A surface of aromatic and aliphatic side chains, interspersed with glycines and polar groups, poses a double problem: a binder must fit its uneven shape and compensate any polar atoms it takes out of water. The site considered here, formed by helices and adjoining loops, belongs to MalT, an ATP-dependent transcriptional activator from Pseudomonadota.

Target sequence: MPELIRTSPLTQREWQVLGLIYSGYSNDQIAGELAVAATTIKTHIRNLYQKLGVAHRQEAVQQAQRLLQMMGYGA

The binder is an antibody Fv, with heavy chain (HC) and light chain (LC) each numbered sequentially. Every structure and outcome below is computed rather than measured.

Starting design: VH: QVQLVQSGAEVKKPGASVKVSCKAFGYNFTFLALHWVRQAPGQGLEWVGWILPMIGMTRYAQKFQGRVTMTRDTSISTAYMELSRLRSDDTAVYYCARQDLEIQVINMAYWGQGTMVTVSS VL: DIQMTQSPSSVSASVGDRVTIACQASQSISDYLNWYQQRPGKAPQLLIYKASSLYSGVPSRFSGSGSGTDFTLTINSLQPEDFATYYCQQYNSRPITFGGGTKLEIK

Predicted complex (target, then binder):
């Protein structure tokens, strides 16, 4: 597992969700991709947004870009 | 600028395997989903699958399940698609493609130049 | 799998004409549809995303419309460089699927 995943406040599932959000997936599409209930995904997304300090999807994408850049993964 | 550069053309016999590479420039390779799409000569576009390079998560179209393996080496920003047990109907141009982040829906805005794979006796 | 049916399979038109290409999904895909242009010998290029949004750098003579199962790509005032094959692509459900393509020939 990459060092970023192990040393971040995000769980493995939260990194999967963030990656799918960043790749343009909607919440329902994420639920389908991860084979979980929509309510489960809403909970993961809520926790993810709380950890990122954001309230909305667009902010989450922007904050993910900043997080990756701070950790040396961005251009 | 964003650029995807693919390995060169391949000629293979039926039953062999092929591994196509796609090297990324000018963007964060590790996080973004990378798609593989093929196009048989004179035919339309067919999605093969995608990989999320950071965690190695993959999803394949059912018709390729069991014959395709998508991998990556994040240290050199390179993705690979390997197709095994080749048949003549696997003859196609194979593309890698990725999204433009600014349009926050699934999209394939950036494409490699394509790799021709010819399967013949 | 969601099947995408494009019509017509080919069309010939003159410079300046208005051309409309249809795409129909086998089940509702909301507005989760993109359009691509592929010139001969080149990789596809994104034209329209989310059914109707014009991608950056694409001329305003291109437009998309529709939702649910029925979608159209319209080219107003056809130009010589618009000679290409056009594909719709759904991203509502895996696997991602493309329409069969519409080849546009300029007379």
């Amino acid at each position: 597992m990459p060092e970023l995943i192990r040393t971040s406040p995000l769980t493995q599932r939260e990194w999967q969700v963030l990656g799918l959000i960043y790749s343009g997936y909607s919440n329902d599409q994420i639920a389908g991709e991860l084979a979980v209930a929509a309510t489960t995904i809403k909970t993961h997304i809520r926790n993810l947004y709380q950890k990122l300090g954001v309230a909305h999807r667009q902010e989450a994408v922007q904050q993910a870009q900043r997080l990756l850049q701070m950790m040396g993964y961005g251009a | 600028q964003v650029q995807l550069v693919q390995s060169g053309a391949e000629v293979k016999k039926p039953g062999a395997s092929v591994k196509v590479s796609c090297k990324a420039f000018g963007y964060n390779f590790t996080f973004l989903a990378l798609h593989w799409v093929r196009q048989a000569p004179g035919q339309g576009l067919e999605w093969v699958g995608w990989i999320l390079p950071m965690i190695g998560m993959t999803r394949y179209a059912q018709k390729f399940q069991g014959r395709v393996t998508m991998t990556r080496d994040t240290s050199i920003s390179t993705a690979y698609m390997e197709l095994s047990r080749l048949r003549s109907d696997d003859t196609a141009v194979y593309y890698c493609a990725r999204q433009d982040l600014e349009i926050q829906v699934i999209n394939m805005a950036y494409w490699g130049q394509g790799t021709m794979v010819t399967v013949s006796s | 799998d969601i099947q995408m049916t494009q019509s017509p399979s080919s069309v010939s038109a003159s410079v300046g004409d208005r051309v409309t290409i249809a795409c129909q999904a086998s089940q509702s895909i909301s507005d989760y549809l993109n359009w691509y242009q592929q010139r001969p010998g080149k990789a596809p290029q994104l034209l329209i995303y989310k059914a109707s949004s014009l991608y950056s750098g694409v001329p305003s003579r291109f437009s998309g419309s529709g939702s649910g199962t029925d979608f159209t790509l319209t080219i107003n005032s056809l130009q010589p460089e618009d000679f290409a094959t056009y594909y719709c692509q759904q991203y509502n459900s895996r696997p991602i699927t493309f329409g069969g393509g519409t080849k546009l020939e300029i007379k």

The start is our first working design, and the model cannot place it reliably on the target. The first mutant combines HC F31M, HC I106H and LC Y32D, and predicted affinity falls. It removes aromatic rings from CDR-H1 and CDR-L1 and makes CDR-H3 more polar. With no dependable pose on either side of the comparison, contacts cannot explain the loss.

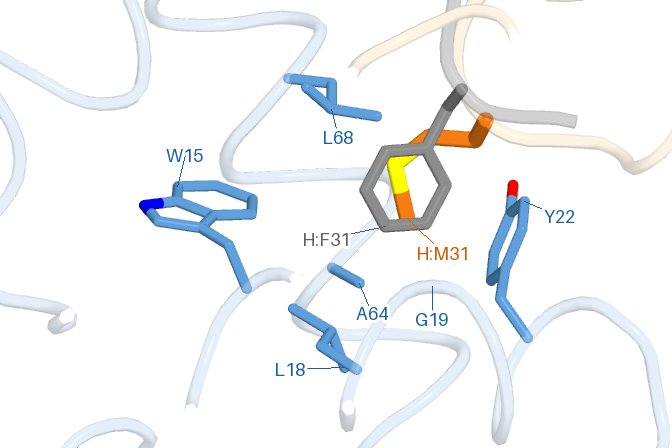
HC F31M near target W15, Y22 and L68, with the old side chain gray, the new one orange and target residues blue. In every panel, a dashed line is a polar contact in that particular model; a bond that most other predictions lack is treated as absent in the text.

HC N28Y leaves predicted affinity about level. The new CDR-H1 tyrosine only grazes target Y73, G74 and A75, perhaps burying too little of its ring to matter. We keep the start.

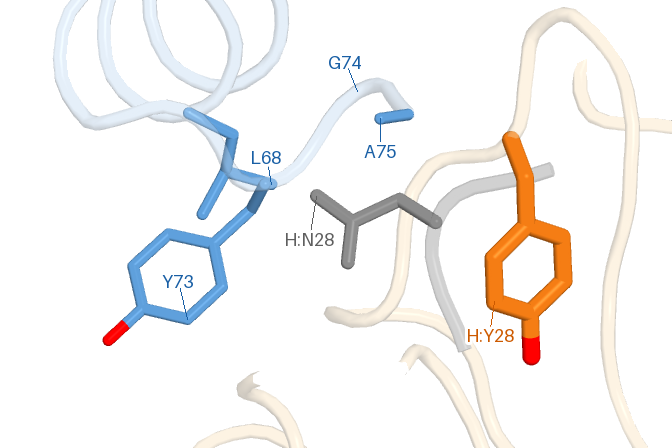
HC N28Y beside target Y73, G74 and A75.

With HC F31W, M54Q and R59S, the antibody is less likely to bind, by the model. CDR-H1 gains a larger ring, while CDR-H2 loses a hydrophobic side chain and a positive charge. The pose remains uncertain, and no single substitution can be blamed.

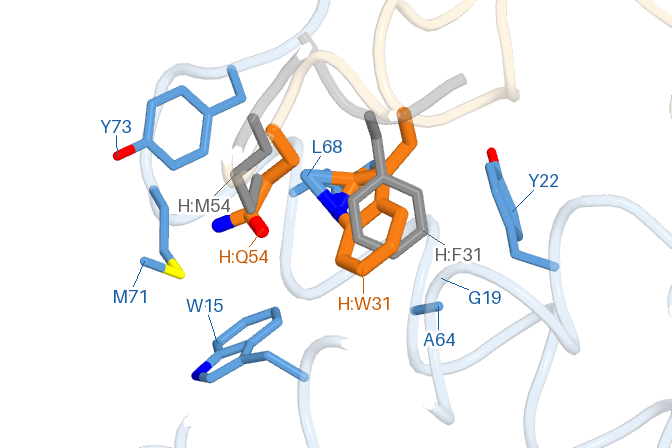
HC F31W and M54Q with target W15, Y22, L68 and Y73.

Combining HC F31Y, M57T and I106E makes the modelled interaction weaker. Each heavy-chain CDR becomes more polar, but again there are no trustworthy contacts to interpret.

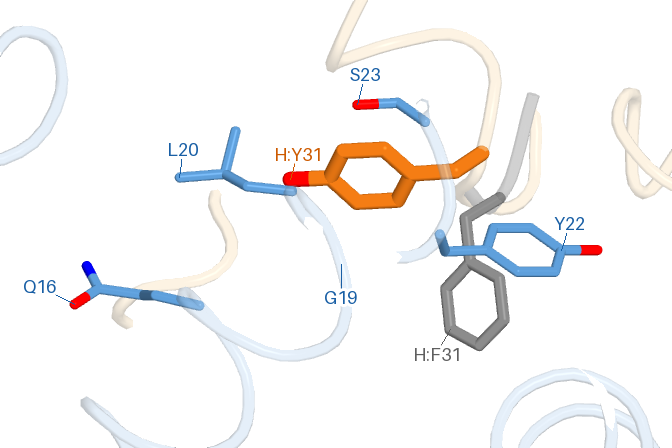
HC F31Y near target G19, Y22 and S23, with the old binder laid onto the new pose.

HC F31L raises predicted affinity. The model now gives a clear pose, with the leucine nestled against target W15, Y22, A64 and L68. This hydrophobic patch plausibly accommodates a compact branched side chain better than a broad, rigid ring. Methionine, tryptophan and tyrosine appeared here only alongside other substitutions, so their own effects are unknown. This mutant becomes the working design.

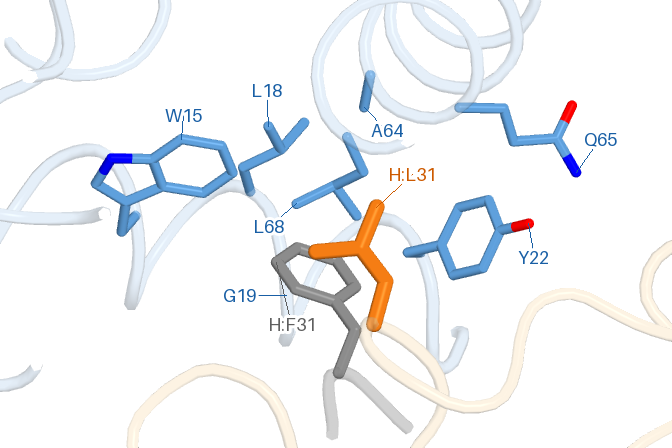
HC F31L among target W15, Y22, A64 and L68.

After HC V105S, the modelled interaction is essentially unchanged. Valine and serine both just brush target G24, which suggests that this CDR-H3 side chain contributes little. Valine stays.

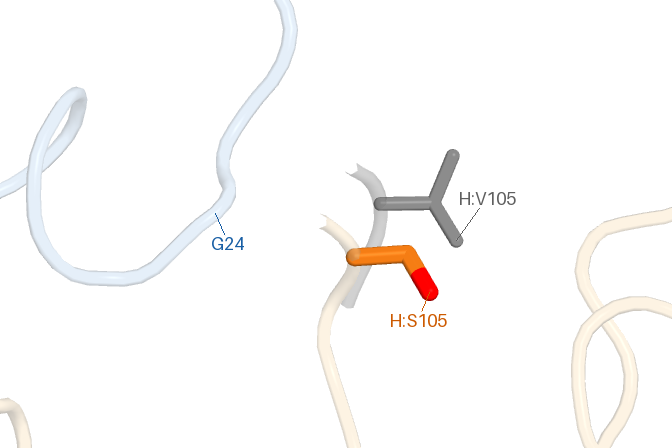
HC V105S beside target G24.

HC I106R is about as likely to bind as the working design, by the model. Isoleucine rests on target Y25, and its backbone hydrogen-bonds to that of target G24. Arginine lies against both residues and hydrogen-bonds to Y25 instead. Its long aliphatic stem may stand in for isoleucine while one hydrogen bond replaces another. The substitution is not kept.

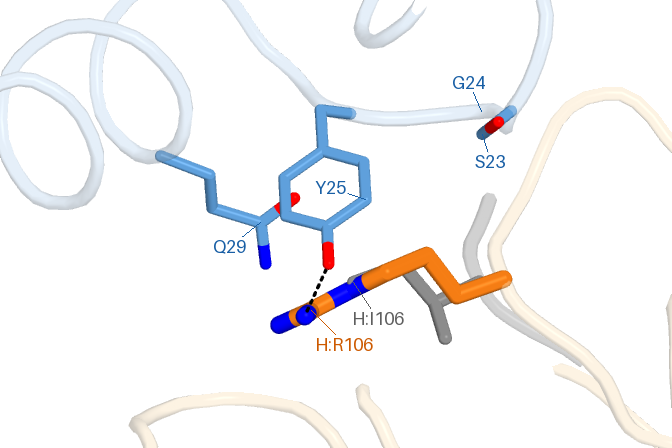
HC I106R with target G24 and Y25.

Predicted affinity falls sharply with HC R59L. The CDR-H2 arginine holds target E33 through both a salt bridge to its carboxylate and a hydrogen bond to its backbone. A leucine side chain can supply neither, and the mutant has no reliable pose. We can infer that this charge pair helps anchor the antibody.

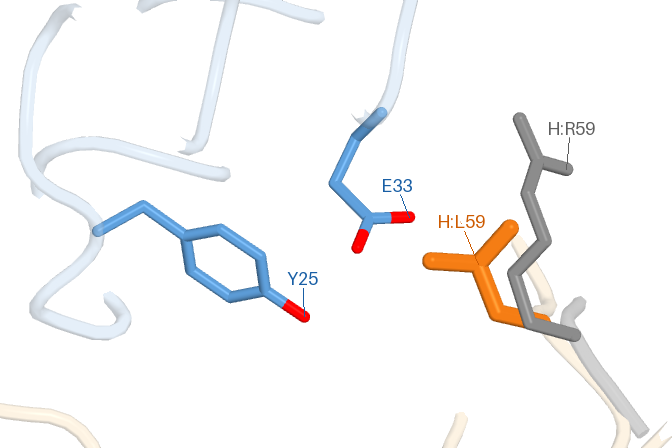
HC R59L near target Y25 and E33.

The combination HC N28I, L32F and R59H makes the modelled interaction much weaker. In the working design, HC N28 skims the target surface, HC L32 sits against target Y22 and S23, and HC R59 pairs with target E33. The mutant cannot be placed with confidence. Histidine is shorter than arginine and mostly neutral, so a lost salt bridge would fit the HC R59L result, although the other substitutions may contribute.

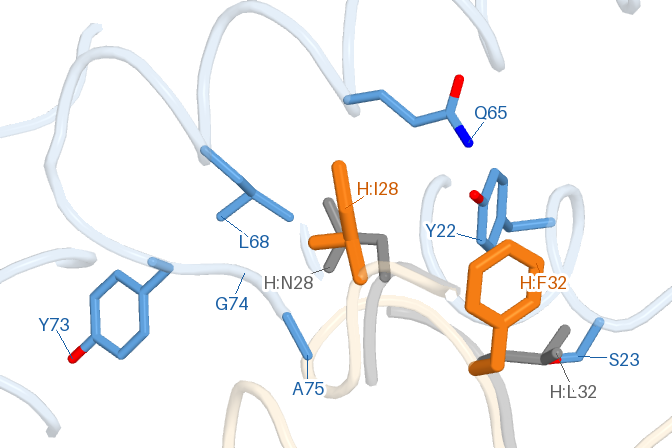
HC N28I and L32F near target Y22, S23 and Y73, with the mutant laid onto the earlier design's pose.

With HC T30I, the modelled interaction gets stronger. Both side chains contact target L68 and Y73. Isoleucine keeps threonine's beta branch but replaces its hydroxyl with an ethyl group, which probably suits these hydrophobic neighbours. The working design now carries HC T30I and F31L.

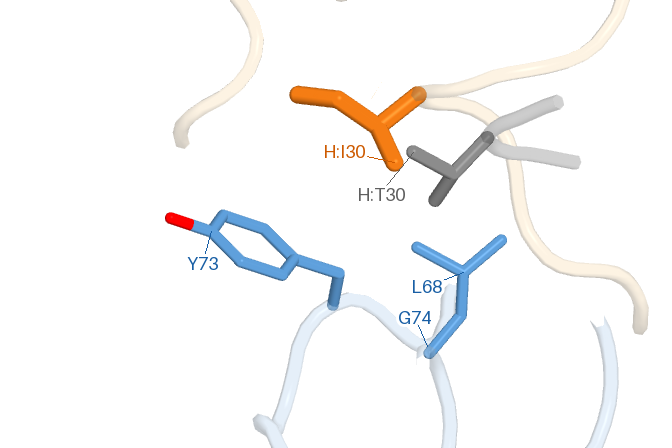
HC T30I beside target L68 and Y73.

Predicted affinity holds roughly steady with HC Q99T. The CDR-H3 glutamine touches target S23 and hydrogen-bonds to the backbone of target Y22; the shorter threonine retains only the S23 contact. The bond may be worth little more than the cost of taking its partners out of water. Glutamine is retained.

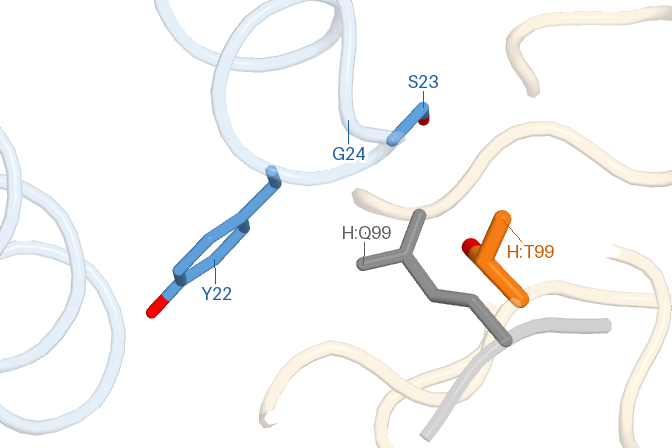
HC Q99T with target Y22 and S23.

HC I106W makes the antibody far less likely to bind, by the model. Where isoleucine has its contact with target Y25 and its backbone bond to target G24, tryptophan yields no dependable pose. Since the long but flexible arginine is tolerated, the likely difficulty is the rigid bulk of the indole.

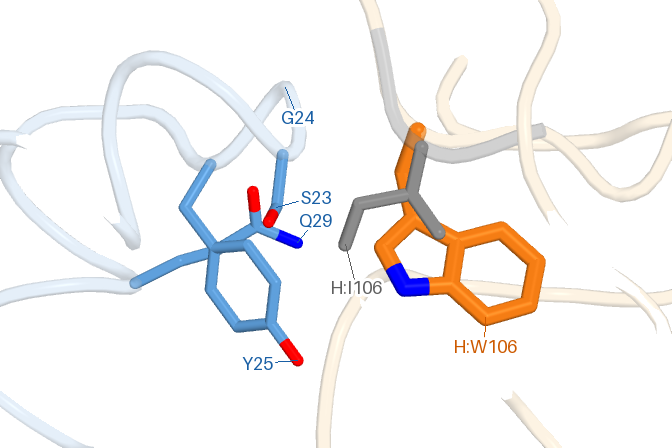
HC I106W near target G24, Y25 and Q29.

Next come HC N28T, I30T and L52I together, and predicted affinity rises greatly. HC N28 made only glancing contacts, whereas HC T28 rests on target Y73 and hydrogen-bonds to the backbone of target G74. HC position 30, back to threonine, gives up close packing against target L68 and Y73 and touches the surface only lightly. In CDR-H2, HC I52 covers target G19 as leucine did.

The interface also shifts elsewhere. The HC L31 backbone gains a hydrogen bond to target S23, HC M54 reaches target L68, and HC I55 meets target W15. Lost are the HC M57 contact with target L34 and the hydrogen bonds from HC Q99 to target Y22 and HC I106 to target G24. The antibody may be seated better overall, but no substitution can be credited alone. All three enter the working design.

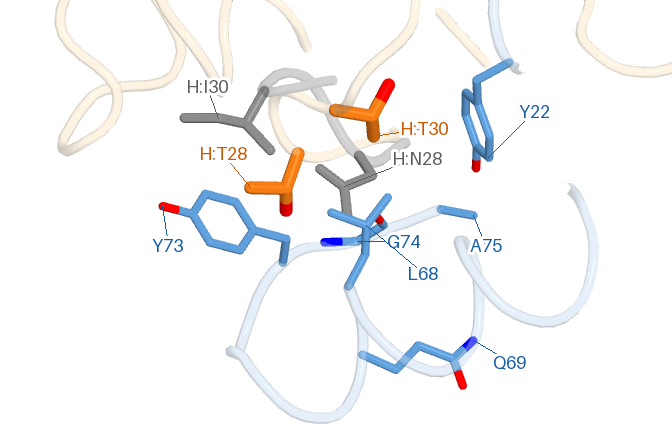
HC N28T and I30T with target L68, Y73, G74 and A75.

HC T30L weakens the modelled interaction severely. Leucine settles against target Y73, where threonine only skimmed target Y22, L68, G74 and A75. Meanwhile HC Q99 loses a hydrogen bond to the target S23 backbone, and HC L101 loses contact with target Q65. Isoleucine helped here earlier, so hydrophobicity alone is a poor explanation. Leucine's different branching, or the changed surroundings, may shift the antibody at the expense of CDR-H3. Threonine stays.

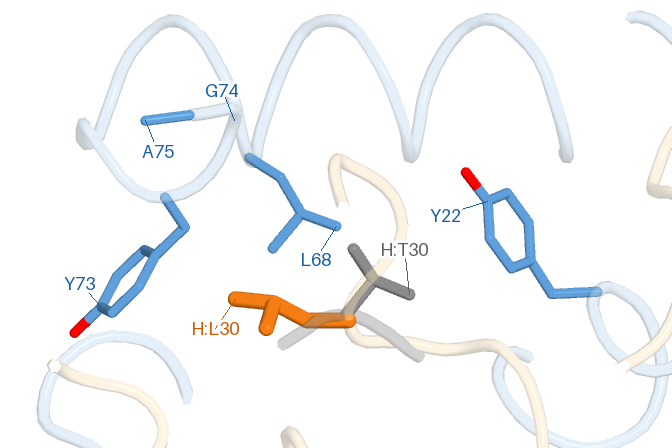
HC T30L near target Y22, L68 and Y73.

With HC M54W, predicted affinity falls steeply. Methionine spans target W15, L68 and Y73. Tryptophan keeps the contact with target W15 but otherwise meets target P2 and G19. The rigid ring apparently cannot follow the path that the flexible methionine takes across this patch.

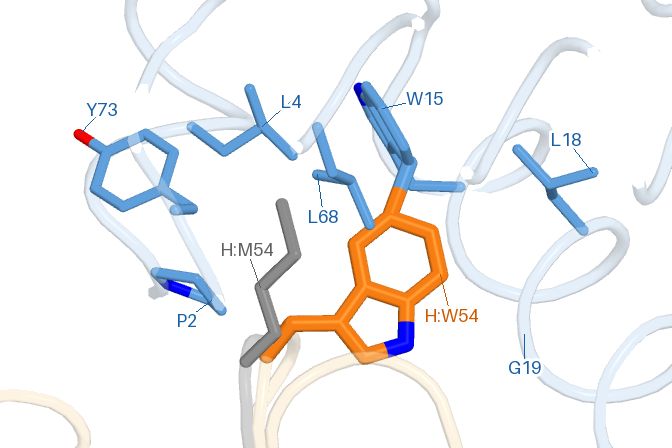
HC M54W with target P2, W15, G19, L68 and Y73.

The best design overall is therefore the start with HC N28T, F31L and L52I. Its predicted affinity is far above that of the start, and its interface is modelled with confidence.

Final design: VH: QVQLVQSGAEVKKPGASVKVSCKAFGYTFTLLALHWVRQAPGQGLEWVGWIIPMIGMTRYAQKFQGRVTMTRDTSISTAYMELSRLRSDDTAVYYCARQDLEIQVINMAYWGQGTMVTVSS VL: DIQMTQSPSSVSASVGDRVTIACQASQSISDYLNWYQQRPGKAPQLLIYKASSLYSGVPSRFSGSGSGTDFTLTINSLQPEDFATYYCQQYNSRPITFGGGTKLEIK

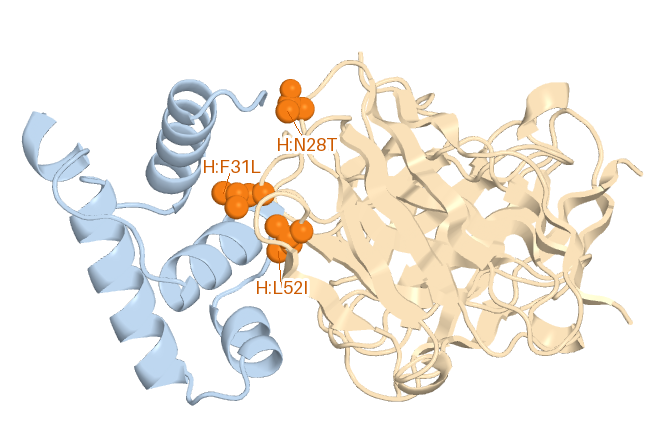
The final complex, with the target pale blue, the binder pale orange and the side chains of HC N28T, F31L and L52I as orange spheres.

The predictions favor moderately sized nonpolar side chains on the patch around target W15, Y22 and L68: leucine at HC 31 and flexible methionine at HC 54. HC L32, W50, I52, I55, M57 and L101 extend the packing, although none is tested alone. Near target Y73 and G74, the best combination has small hydroxyl-bearing threonines at HC 28 and 30, with the preference at 30 possibly depending on its neighbours.

They also favor arginine at HC 59 opposite target E33, which forms another salt bridge with LC R94. Target S23 is held by hydrogen bonds from HC Q99 and the backbones of HC L31 and A33, while LC Y32 and Y91 meet target Q29. HC 99, 105 and 106 show some latitude, accepting threonine, serine and arginine respectively in earlier working designs. By the model, the changes to avoid are removing the HC 59 arginine, placing tryptophan at HC 54 or 106, and putting leucine at HC 30 in the final setting.